# Designing a Nanobody Against RecX: Reading an Interface One Mutation at a Time

The surface covered here is a patch of helices and loops with two characters. Part of it is small and greasy, lined with alanines and flanked by a proline, an isoleucine and a leucine. Around that lie several arginines, which give the patch a strong positive charge. A binder needs side chains that fit the shallow greasy part and others that suit the charged, polar surroundings.

The target is the regulatory protein RecX from Micrococcales, a relative of the proteins that modulate the recombinase RecA. The binder is a nanobody, a single antibody domain that makes contact largely through three loops, CDR1, CDR2 and CDR3. All structures and outcomes below were computed, not measured at the bench, so whether any of these designs really binds is unknown.

Target sequence: MTEGTDDRLAPVTYLFGAASGPDERAVRASVPRSSVEAAGAARTDARASDSGVPVGAAAADVAPEWNDAWGSDVEIAVADLDVERISMKALGRRPLSRRELERVLRDQGVDDDAIVRESERLVRVGLLDDEALAQTLVGTLQERKGLGRSAIAAELARRMLAPSAIEYALELIDTGDELARAREVGRKRAAQLSSLDRDTAVRRLSGYLARRGYSGSTVRSVVDQLLPARGAGTAVRFR

Starting nanobody sequence: EVQLVESGGGLVQAGGSLRLSCVASGINLENRANAWYRQPPGNERDWVATIYDGLIIYADSVKGRFTVSRDNAKNTLYLQMNSLEPEDTATYYCWDNENDIWGQGTLVTVSS

Predicted starting complex, target first:
């Protein structure tokens, strides 16, 4: 996503909660395909395995016939396969934070104990990793959306990444790289403001960079460099 | 039904303070990602602050002057605004991330 494609951080794009266009949110929102071939497959598997192993130890607690010595463990394993298919489908669409994944499972009616088991399994095998996802998103948000530190932090929180993962990823941002990014983003925007008087261009550029999450000192530095006072040296020409 | 209702806006002199409230119904705000935004007259909506679990993040223009807090017993999000400046004049909205729901907004006017 280029910053020129999505220059609205809050107003129009707030319906989708991101600075990018509506496609990300709309894609997730449009997922409610009916029902659920994965769930159907899991039901089929569960029925096929039920018939083999009866457990009638306490005669009074006899399940309908095939109750096996592993009944409880088999039911948990079959239920977990159903949950695993839901989680893998969600993760196949895009990387998720742990809380986003748990929300998906809860929305599908998965009970809390199964949600915990599945999310812990996914963390253990590396398919959920909030620290890795936060670091990847920092790079993407800087490169594709030209965002500064505070807007990046807000977006990572929107993705419900663990707070410790957010803090760590933000600490890795190089101040020099952030300033260079702000200058690049500012230069492209300043070119669009060349028909304005300088005072108006300064105000518009400053607001633009601030809304993208750059600090006040970074904004002042970049604006002073790109829109110097008349007679201070060579600069972008304004009309 | 999920609903957010802001209140506490009004007219205040520069240097003054105001506290905004956002009362939620239909959801429990505890540990959720919520935010304050503002829309100055004739301008786009600007992000102000986010609260997510124990993490609080502010836009640089309001750091040190604004404080977000949450009262879970009242299911209410607050924005304490101190040292108000005329450029803080805007309609302020609260937002709930998980439902993508906005309140109707409360107008804050800061006179010089």
């Amino acid at each position: 996503m280029t910053e020129g494609t999505d220059d609205r951080l809050a107003p129009v794009t707030y319906l989708f909660g991101a600075a990018s266009g509506p496609d990300e949110r709309a894609v997730r929102a449009s997922v409610p395909r009916s029902s659920v071939e994965a769930a159907g497959a899991a039901r089929t598997d569960a029925r096929a395995s039920d018939s083999g192993v009866p457990v009638g130890a306490a005669a009074a607690d006899v399940a309908p016939e095939w109750n096996d010595a592993w009944g409880s463990d088999v039911e948990i394993a079959v239920a977990d396969l159903d949950v695993e298919r839901i989680s893998m489908k969600a993760l196949g669409r895009r990387p998720l934070s742990r809380r986003e994944l748990e929300r998906v499972l809860r929305d599908q009616g998965v009970d809390d104990d199964a949600i915990v088991r599945e999310s812990e399994r996914l963390v253990r095998v590396g398919l959920l990793d909030d620290e890795a996802l936060a670091q990847t998103l920092v790079g993407t948000l800087q490169e594709r959306k030209g965002l500064g530190r505070s807007a990046i932090a807000a977006e990572l929180a929107r993705r419900m990444l663990a707070p410790s993962a957010i803090e760590y990823a933000l600490e890795l941002i190089d101040t020099g790289d952030e300033l260079a990014r702000a200058r690049e983003v500012g230069r492209k925007r300043a070119a669009q403001l060349s028909s304005l008087d300088r005072d108006t261009a300064v105000r518009r550029l400053s607001g633009y960079l601030a809304r993208r999450g750059y600090s006040g000192s970074t904004v002042r530095s970049v604006v002073d460099q790109l829109l110097p006072a008349r007679g201070a040296g060579t600069a972008v020409r304004f009309r | 039904e999920v609903q957010l209702v802001e209140s506490g806006g009004g007219l205040v002199q520069a240097g003054g303070s105001l506290r905004l409230s956002c009362v939620a119904s239909g959801i429990n705000l505890e540990n959720r990602a919520n935010a304050w935004y503002r829309q100055p007259p004739g301008n786009e909506r600007d992000w102000v602050a986010t609260i997510y679990d124990g993490l609080i993040i502010y836009a640089d223009s309001v750091k040190g002057r604004f404080t977000v807090s949450r009262d879970n017993a009242k299911n209410t999000l607050y924005l304490q605004m101190n040292s108000l400046e005329p450029e803080d004049t805007a309609t302020y909205y609260c937002w709930d991330n998980e439902n993508d729901i906005w309140g109707q907004g409360t107008l804050v006017t800061v006179s010089s």

Residues are numbered sequentially along each chain, not by an antibody scheme.

In the starting model, CDR2 lay over the greasy patch. Binder Tyr52 packed on target Ala157, Met160, Leu161 and Ile166, and its side chain hydrogen-bonded to the backbone of Met160 and Leu161. Binder Leu55 sat against Pro163 and Ile166, and binder Ile57 against Ala153. From CDR3, binder Trp95 and Asn97 both met target Arg158. At the edge, binder Asp46 paired with target Arg211, an attraction of opposite charges, while binder Asp60 hydrogen-bonded to the backbone of target Gly216.

Each variant below was built on the best design so far and compared with it.

## Leu55Ile

The first mutation exchanged one greasy CDR2 side chain for another of equal size. Binder Leu55 had packed on target Pro163 and Ile166. The variant was predicted to bind much more weakly, and the starting design remained the best so far. The model no longer settled on a convincing arrangement of the two proteins, so there were no new contacts to read. Size and greasiness were unchanged, which leaves the different branching of isoleucine as a possible but unproven cause.

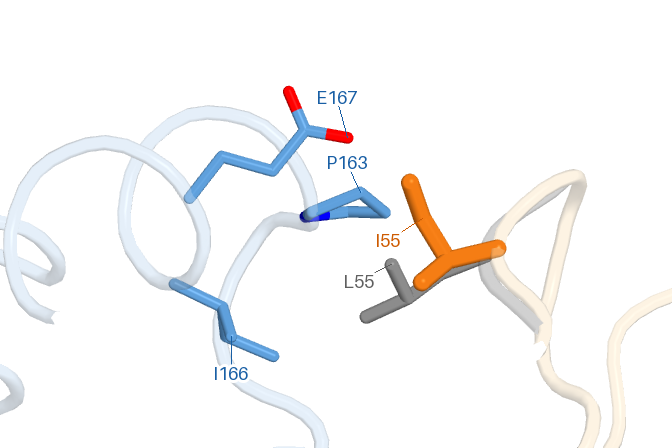
Leu55Ile laid onto the earlier design's pose, with the old side chain in gray, the new one in orange and target Pro163, Ile166 and Glu167 in blue. Here and below, any dashes link polar atoms that lie close in one sampled model; only those that persist from model to model count as bonds in the text.

## Thr50Ser

Binder Thr50, also in CDR2, touched target Ala154 and Ala157 only lightly. Serine keeps the hydroxyl but drops a methyl group. This mutation was expected to hurt badly, and it was not carried forward. Again the model offered no trustworthy placement of the binder. Losing a small greasy group beside two alanines may have contributed, but such light contacts do not explain so large a drop.

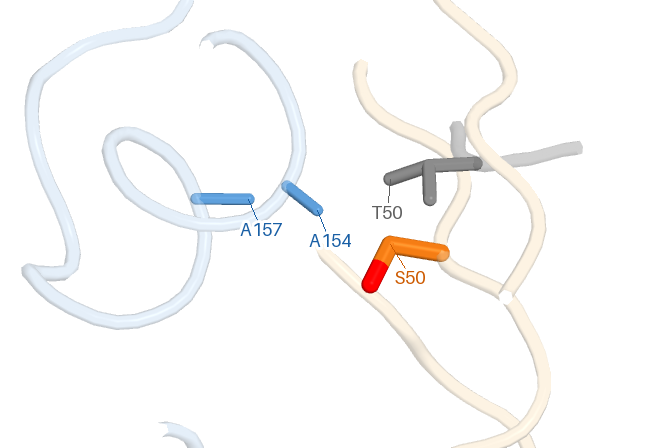
Thr50Ser, shown with target Ala154 and Ala157.

## Asp100Asn

Binder Asp100, in CDR3, had no steady contact with the target. Asparagine is nearly the same size but carries no charge. The variant was predicted to bind more tightly, and it became the best design so far. The binder shifted in the model, and Asn100 came lightly against target Ala10 and Glu24. Removing a negative charge near the negatively charged Glu24 would plausibly ease repulsion, although the new contacts were slight.

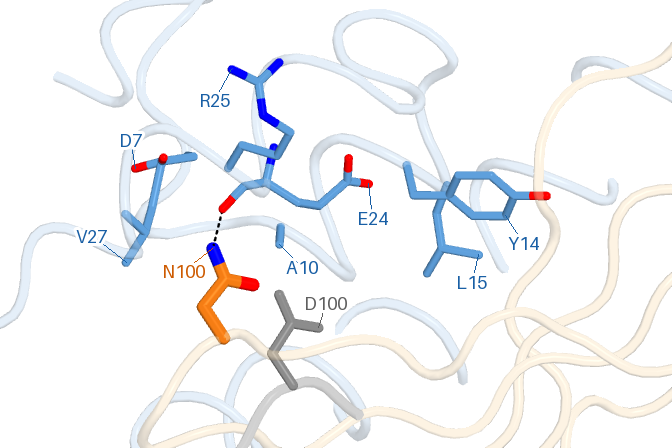
Asp100Asn, shown with target Asp7, Ala10, Tyr14, Leu15, Glu24, Arg25 and Val27.

## Asn97Ser

With Asn100 in place, the next mutation fell elsewhere in CDR3. The side chain of binder Asn97 hydrogen-bonded to the backbone of target Arg158 and also packed on that residue. Serine is polar too, but shorter. The variant was predicted to bind more weakly, so Asn97 stayed. Ser97 made only a slight contact with Arg158, without the hydrogen bond, and the shifted pose also lost a salt bridge between binder Glu98 and target Arg99. The likely reason is reach: serine is polar enough, but probably too short to replace asparagine here.

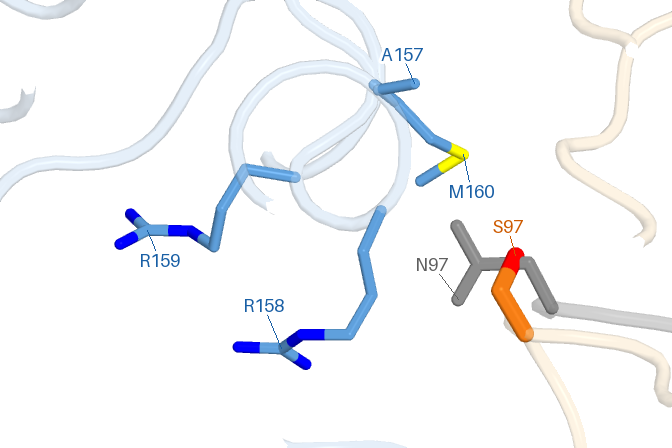
Asn97Ser, shown with target Ala157, Arg158, Arg159 and Met160.

## Ile101Leu

Binder Ile101, near the end of CDR3, had no steady contact with the target. Leucine has the same size and a similar greasy character. The prediction barely moved: the variant was expected neither to help nor to hurt, and the best design so far was kept. The pose shifted somewhat, but Leu101 did not gain a steady contact either. A conservative exchange away from the interface would be expected to matter little.

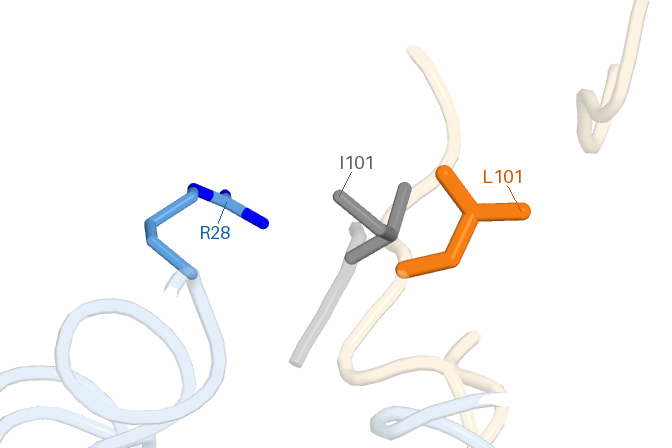
Ile101Leu, shown with target Arg28.

## Asn97Lys

This variant returned to binder Asn97, with its hydrogen bond to the backbone of target Arg158 and its packing on the same residue. Lysine is longer and positively charged. It was expected to hurt severely, and asparagine was retained. The model lost any clear docking arrangement. The simplest inference is charge: a lysine placed among target arginines should be repelled, whereas asparagine is neutral.

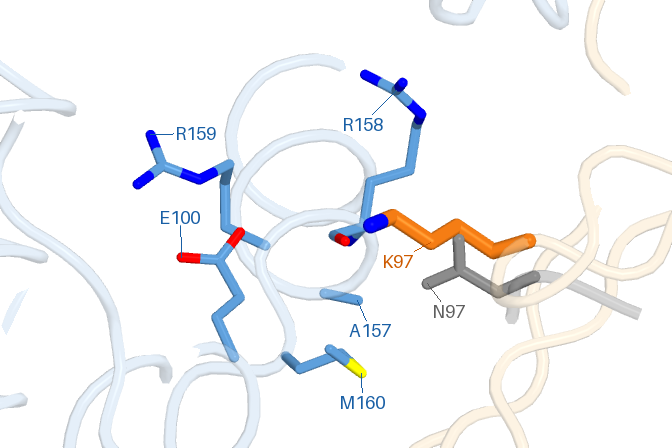
Asn97Lys, shown with target Glu100, Ala157, Arg158, Arg159 and Met160.

## Asp53Thr + Asn97Lys

Here the same lysine was paired with a second mutation in CDR2. Binder Asp53 had touched target Pro163 only lightly, while Asn97 held its place at Arg158. Threonine removes the negative charge at position 53. The pair was predicted to bind much more weakly, and neither mutation was carried forward. Once more there was no reliable pose to inspect. Since Asn97Lys alone had already fared very badly, charge repulsion at position 97 could account for much of this result; the effect of Asp53Thr cannot be separated out.

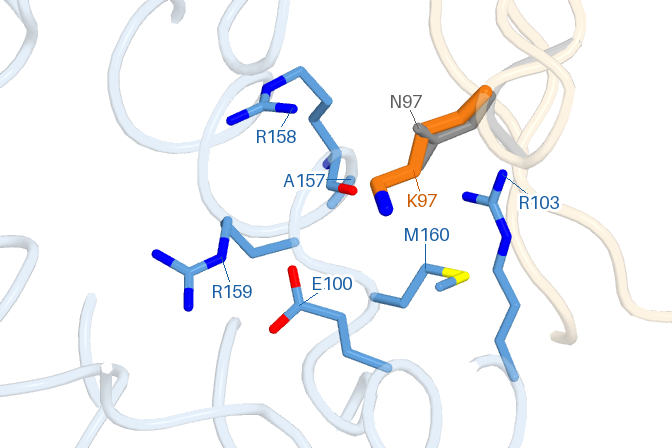
Asn97Lys from the double variant, laid onto the earlier design's pose, with target Glu100, Arg103, Ala157, Arg158, Arg159 and Met160.

## Tyr52Phe

Binder Tyr52 was the most richly connected residue in CDR2. It packed on target Ala157, Met160, Leu161, Pro163 and Ile166, and its side chain hydrogen-bonded to the backbone of Met160 and Leu161. Phenylalanine keeps the aromatic ring but lacks the hydroxyl. The variant was predicted to bind far more weakly, and Tyr52 was kept. Phe52 still packed on Met160, Leu161 and Pro163, and also on Arg99, but both hydrogen bonds were gone, along with the packing on Ala157 and Ile166. Binder Asn97 also lost its packing on Arg158. The ring alone seems not to have been enough: tyrosine's polar group probably matters as well.

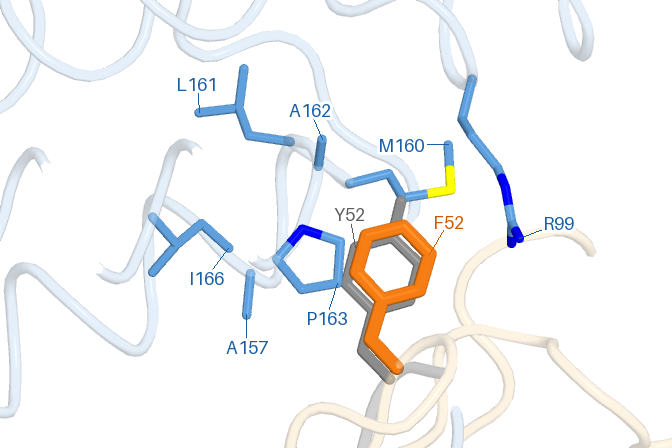
Tyr52Phe, shown with target Arg99, Ala157, Met160, Leu161, Ala162, Pro163 and Ile166.

## Leu55Tyr

In the best design so far, binder Leu55 packed on target Ile166. Tyrosine brings a larger, aromatic and partly polar side chain to the same spot. This mutation was expected to hurt, though less drastically than Leu55Ile, and leucine remained. Tyr55 packed on Pro163 instead of Ile166. Several neighbors found new contacts, with binder Trp47 reaching Ala153, Thr50 reaching Ala157 and Ile57 reaching Ile166. Against that, Tyr52 lost its hydrogen bond to Met160 and its packing on Ile166, and Ile57 lost Ala153. The bulkier residue probably disturbed the neighboring Tyr52 contacts, at a cost the new ones did not cover.

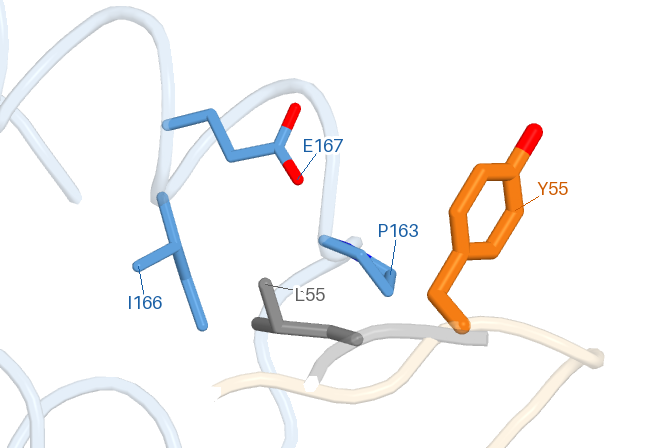
Leu55Tyr, shown with target Pro163, Ile166 and Glu167.

## Thr50Trp

Position 50 was then tested with a much larger side chain. Binder Thr50 touched only target Ala157, and lightly. Tryptophan offers a broad aromatic surface. The variant was predicted to bind much more weakly, so threonine stayed. This happened even though Trp50 packed on Ala154, Ala157 and Arg158. The pose shifted, and binder Asp60 lost its packing on target Ser215. A likely reading is that tryptophan was too bulky for this spot, a reminder that more contact at one residue need not improve the whole interface.

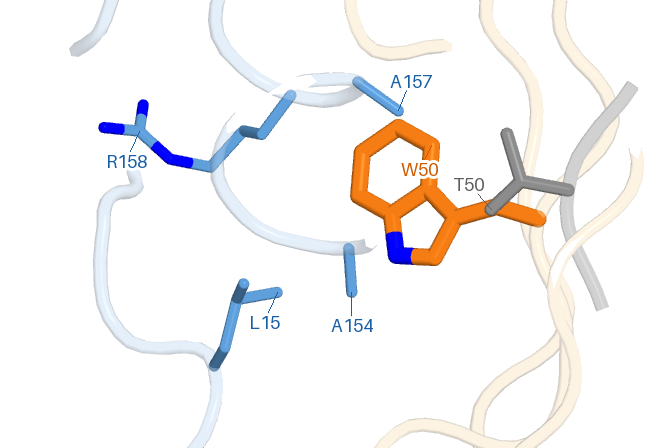
Thr50Trp, shown with target Leu15, Ala154, Ala157 and Arg158.

## Asn99Gly

Binder Asn99, in CDR3, had no steady contact with the target. Glycine removes its side chain altogether. The variant was predicted to bind more tightly, and it replaced the previous best, so Gly99 was carried forward beside Asn100. Gly99 made no steady contact either, though the pose shifted. The contacts do not explain the gain; glycine's extra backbone freedom may have let the loop settle differently, but that is only a possibility.

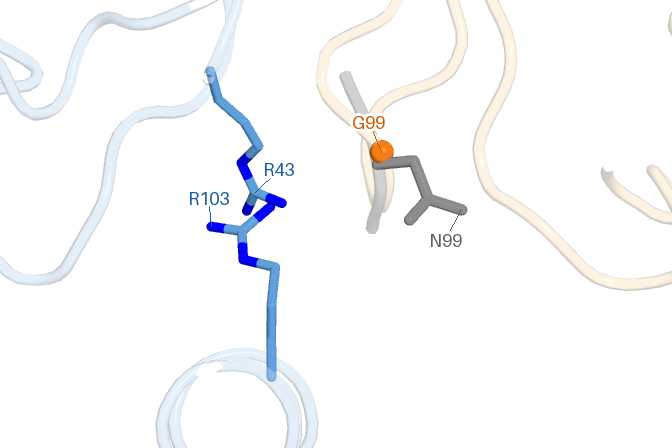
Asn99Gly, shown with target Arg43 and Arg103.

## Tyr52Phe + Leu55Val

Two CDR2 mutations were combined on this new background. Binder Tyr52 still had its broad packing and its hydrogen bonds to the backbone of target Met160 and Leu161, and Leu55 packed on Ile166. Phenylalanine removes a hydroxyl, and valine shortens a greasy side chain. Together they were expected to hurt severely, and both were left behind. The model gave no dependable arrangement. Loss of the tyrosine hydroxyl is a reasonable suspect, since Tyr52Phe alone had done very poorly on the earlier background, but the share due to Leu55Val is unknown.

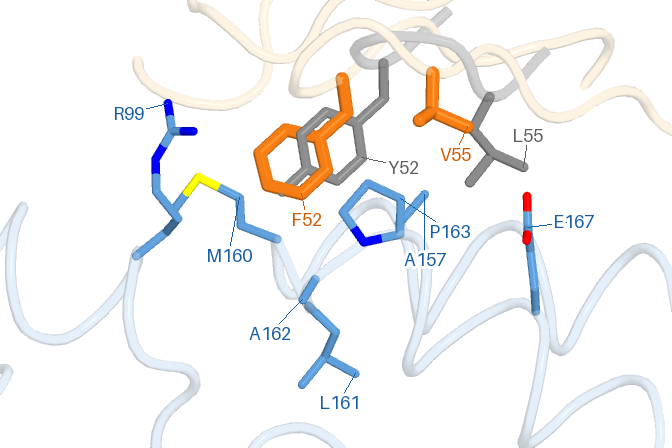
Tyr52Phe + Leu55Val, shown with target Arg99, Ala157, Met160, Leu161, Ala162, Pro163 and Glu167.

## Thr50Ile + Ile57Val

This pair altered two CDR2 residues facing the target's alanines. Binder Thr50 lightly touched Ala157, and binder Ile57 packed on Ala153. Isoleucine makes position 50 larger and greasier, while valine trims position 57. The variant was predicted to bind more weakly, and the best design so far did not change. Ile50 packed on Ala154, Val57 kept its contact with Ala153, and the pose shifted. Greasy contacts survived, so these do not explain the loss, and neither mutation can be blamed on its own.

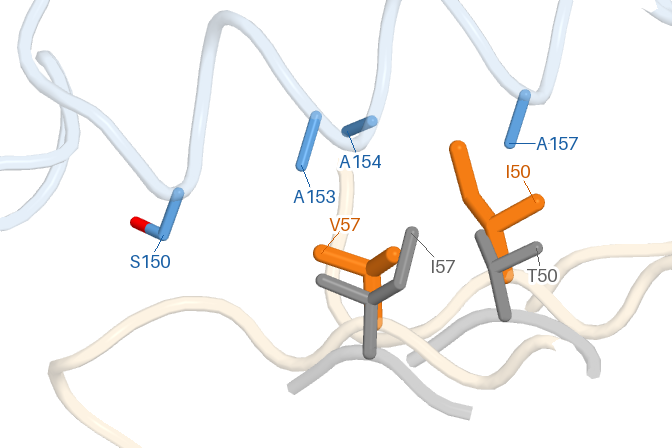
Thr50Ile + Ile57Val, shown with target Ser150, Ala153, Ala154 and Ala157.

## Ala33Val + Ala59Lys

The last variant changed one residue in CDR1 and one in CDR2. Binder Ala33 brushed target Ala157, while binder Ala59 had no steady contact. Valine adds greasy bulk; lysine adds length and a positive charge. Together they were predicted to bind more tightly, and both were kept. Val33 now packed on Ala157, and Lys59 packed on Ala210. In the shifted pose, binder Asn97 lost a backbone hydrogen bond to Arg103 and its packing on Met160. The added contacts plausibly outweighed those losses, but the two mutations were not tested apart.

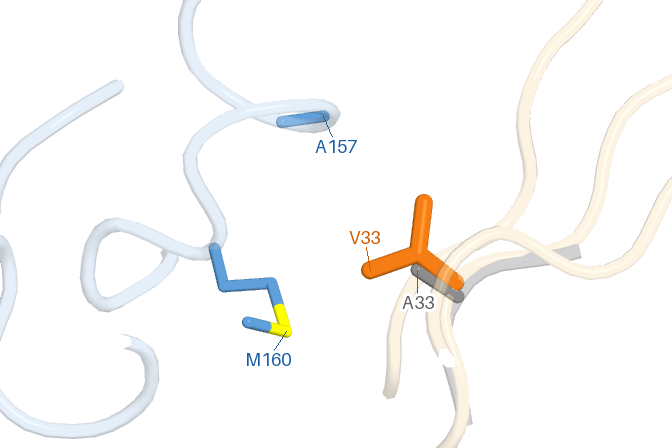
Ala33Val from the double variant, shown with target Ala157 and Met160.

## The design that emerged

The overall best design was this last variant, carrying Ala33Val, Ala59Lys, Asn99Gly and Asp100Asn. It was predicted to bind far more tightly than the starting nanobody, with a well-defined modelled interface.

Final nanobody sequence: EVQLVESGGGLVQAGGSLRLSCVASGINLENRVNAWYRQPPGNERDWVATIYDGLIIYKDSVKGRFTVSRDNAKNTLYLQMNSLEPEDTATYYCWDNEGNIWGQGTLVTVSS

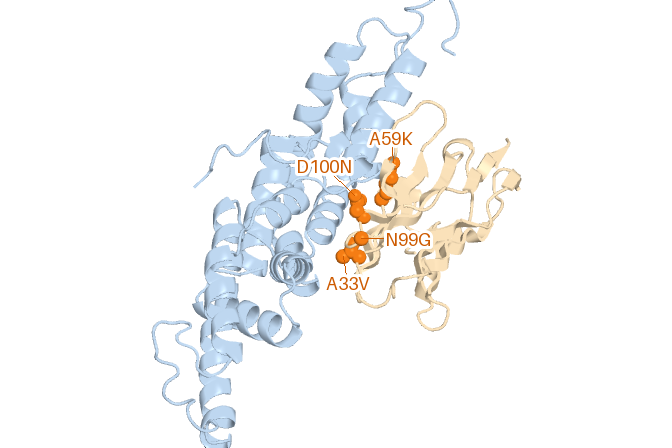
The whole final complex, with the target in pale blue, the binder in pale orange and the side chains that differ from the start as orange spheres.

## What this target wants from a binder

The predictions favored a tyrosine at binder position 52, where an aromatic ring covers the greasy patch and a polar group hydrogen-bonds to the backbone of Met160 and Leu161. Phenylalanine supplied only the first. Position 55 favored leucine against Pro163 and Ile166: isoleucine and tyrosine both fared worse, and valine failed in a pair that also altered Tyr52. A greasy character alone is therefore not a sufficient guide there.

Position 50 favored threonine. Serine and tryptophan were both much worse, while isoleucine was tested only alongside Ile57Val, so its own effect remains open. At position 97, the predictions favored a neutral, polar side chain long enough to reach Arg158. Serine fell short, and lysine placed positive charge among arginines, which is best avoided there.

Positions 99 and 100 showed that residues with little direct contact can still matter, with glycine and asparagine favored. Valine at 33 and lysine at 59 were favored as a pair, without showing which contributed more. In the final model, Asp46 beside Arg211 and Asp60 at Gly216 completed the edge of the interface. Neither was mutated, so their importance is suggested by their contacts, not tested.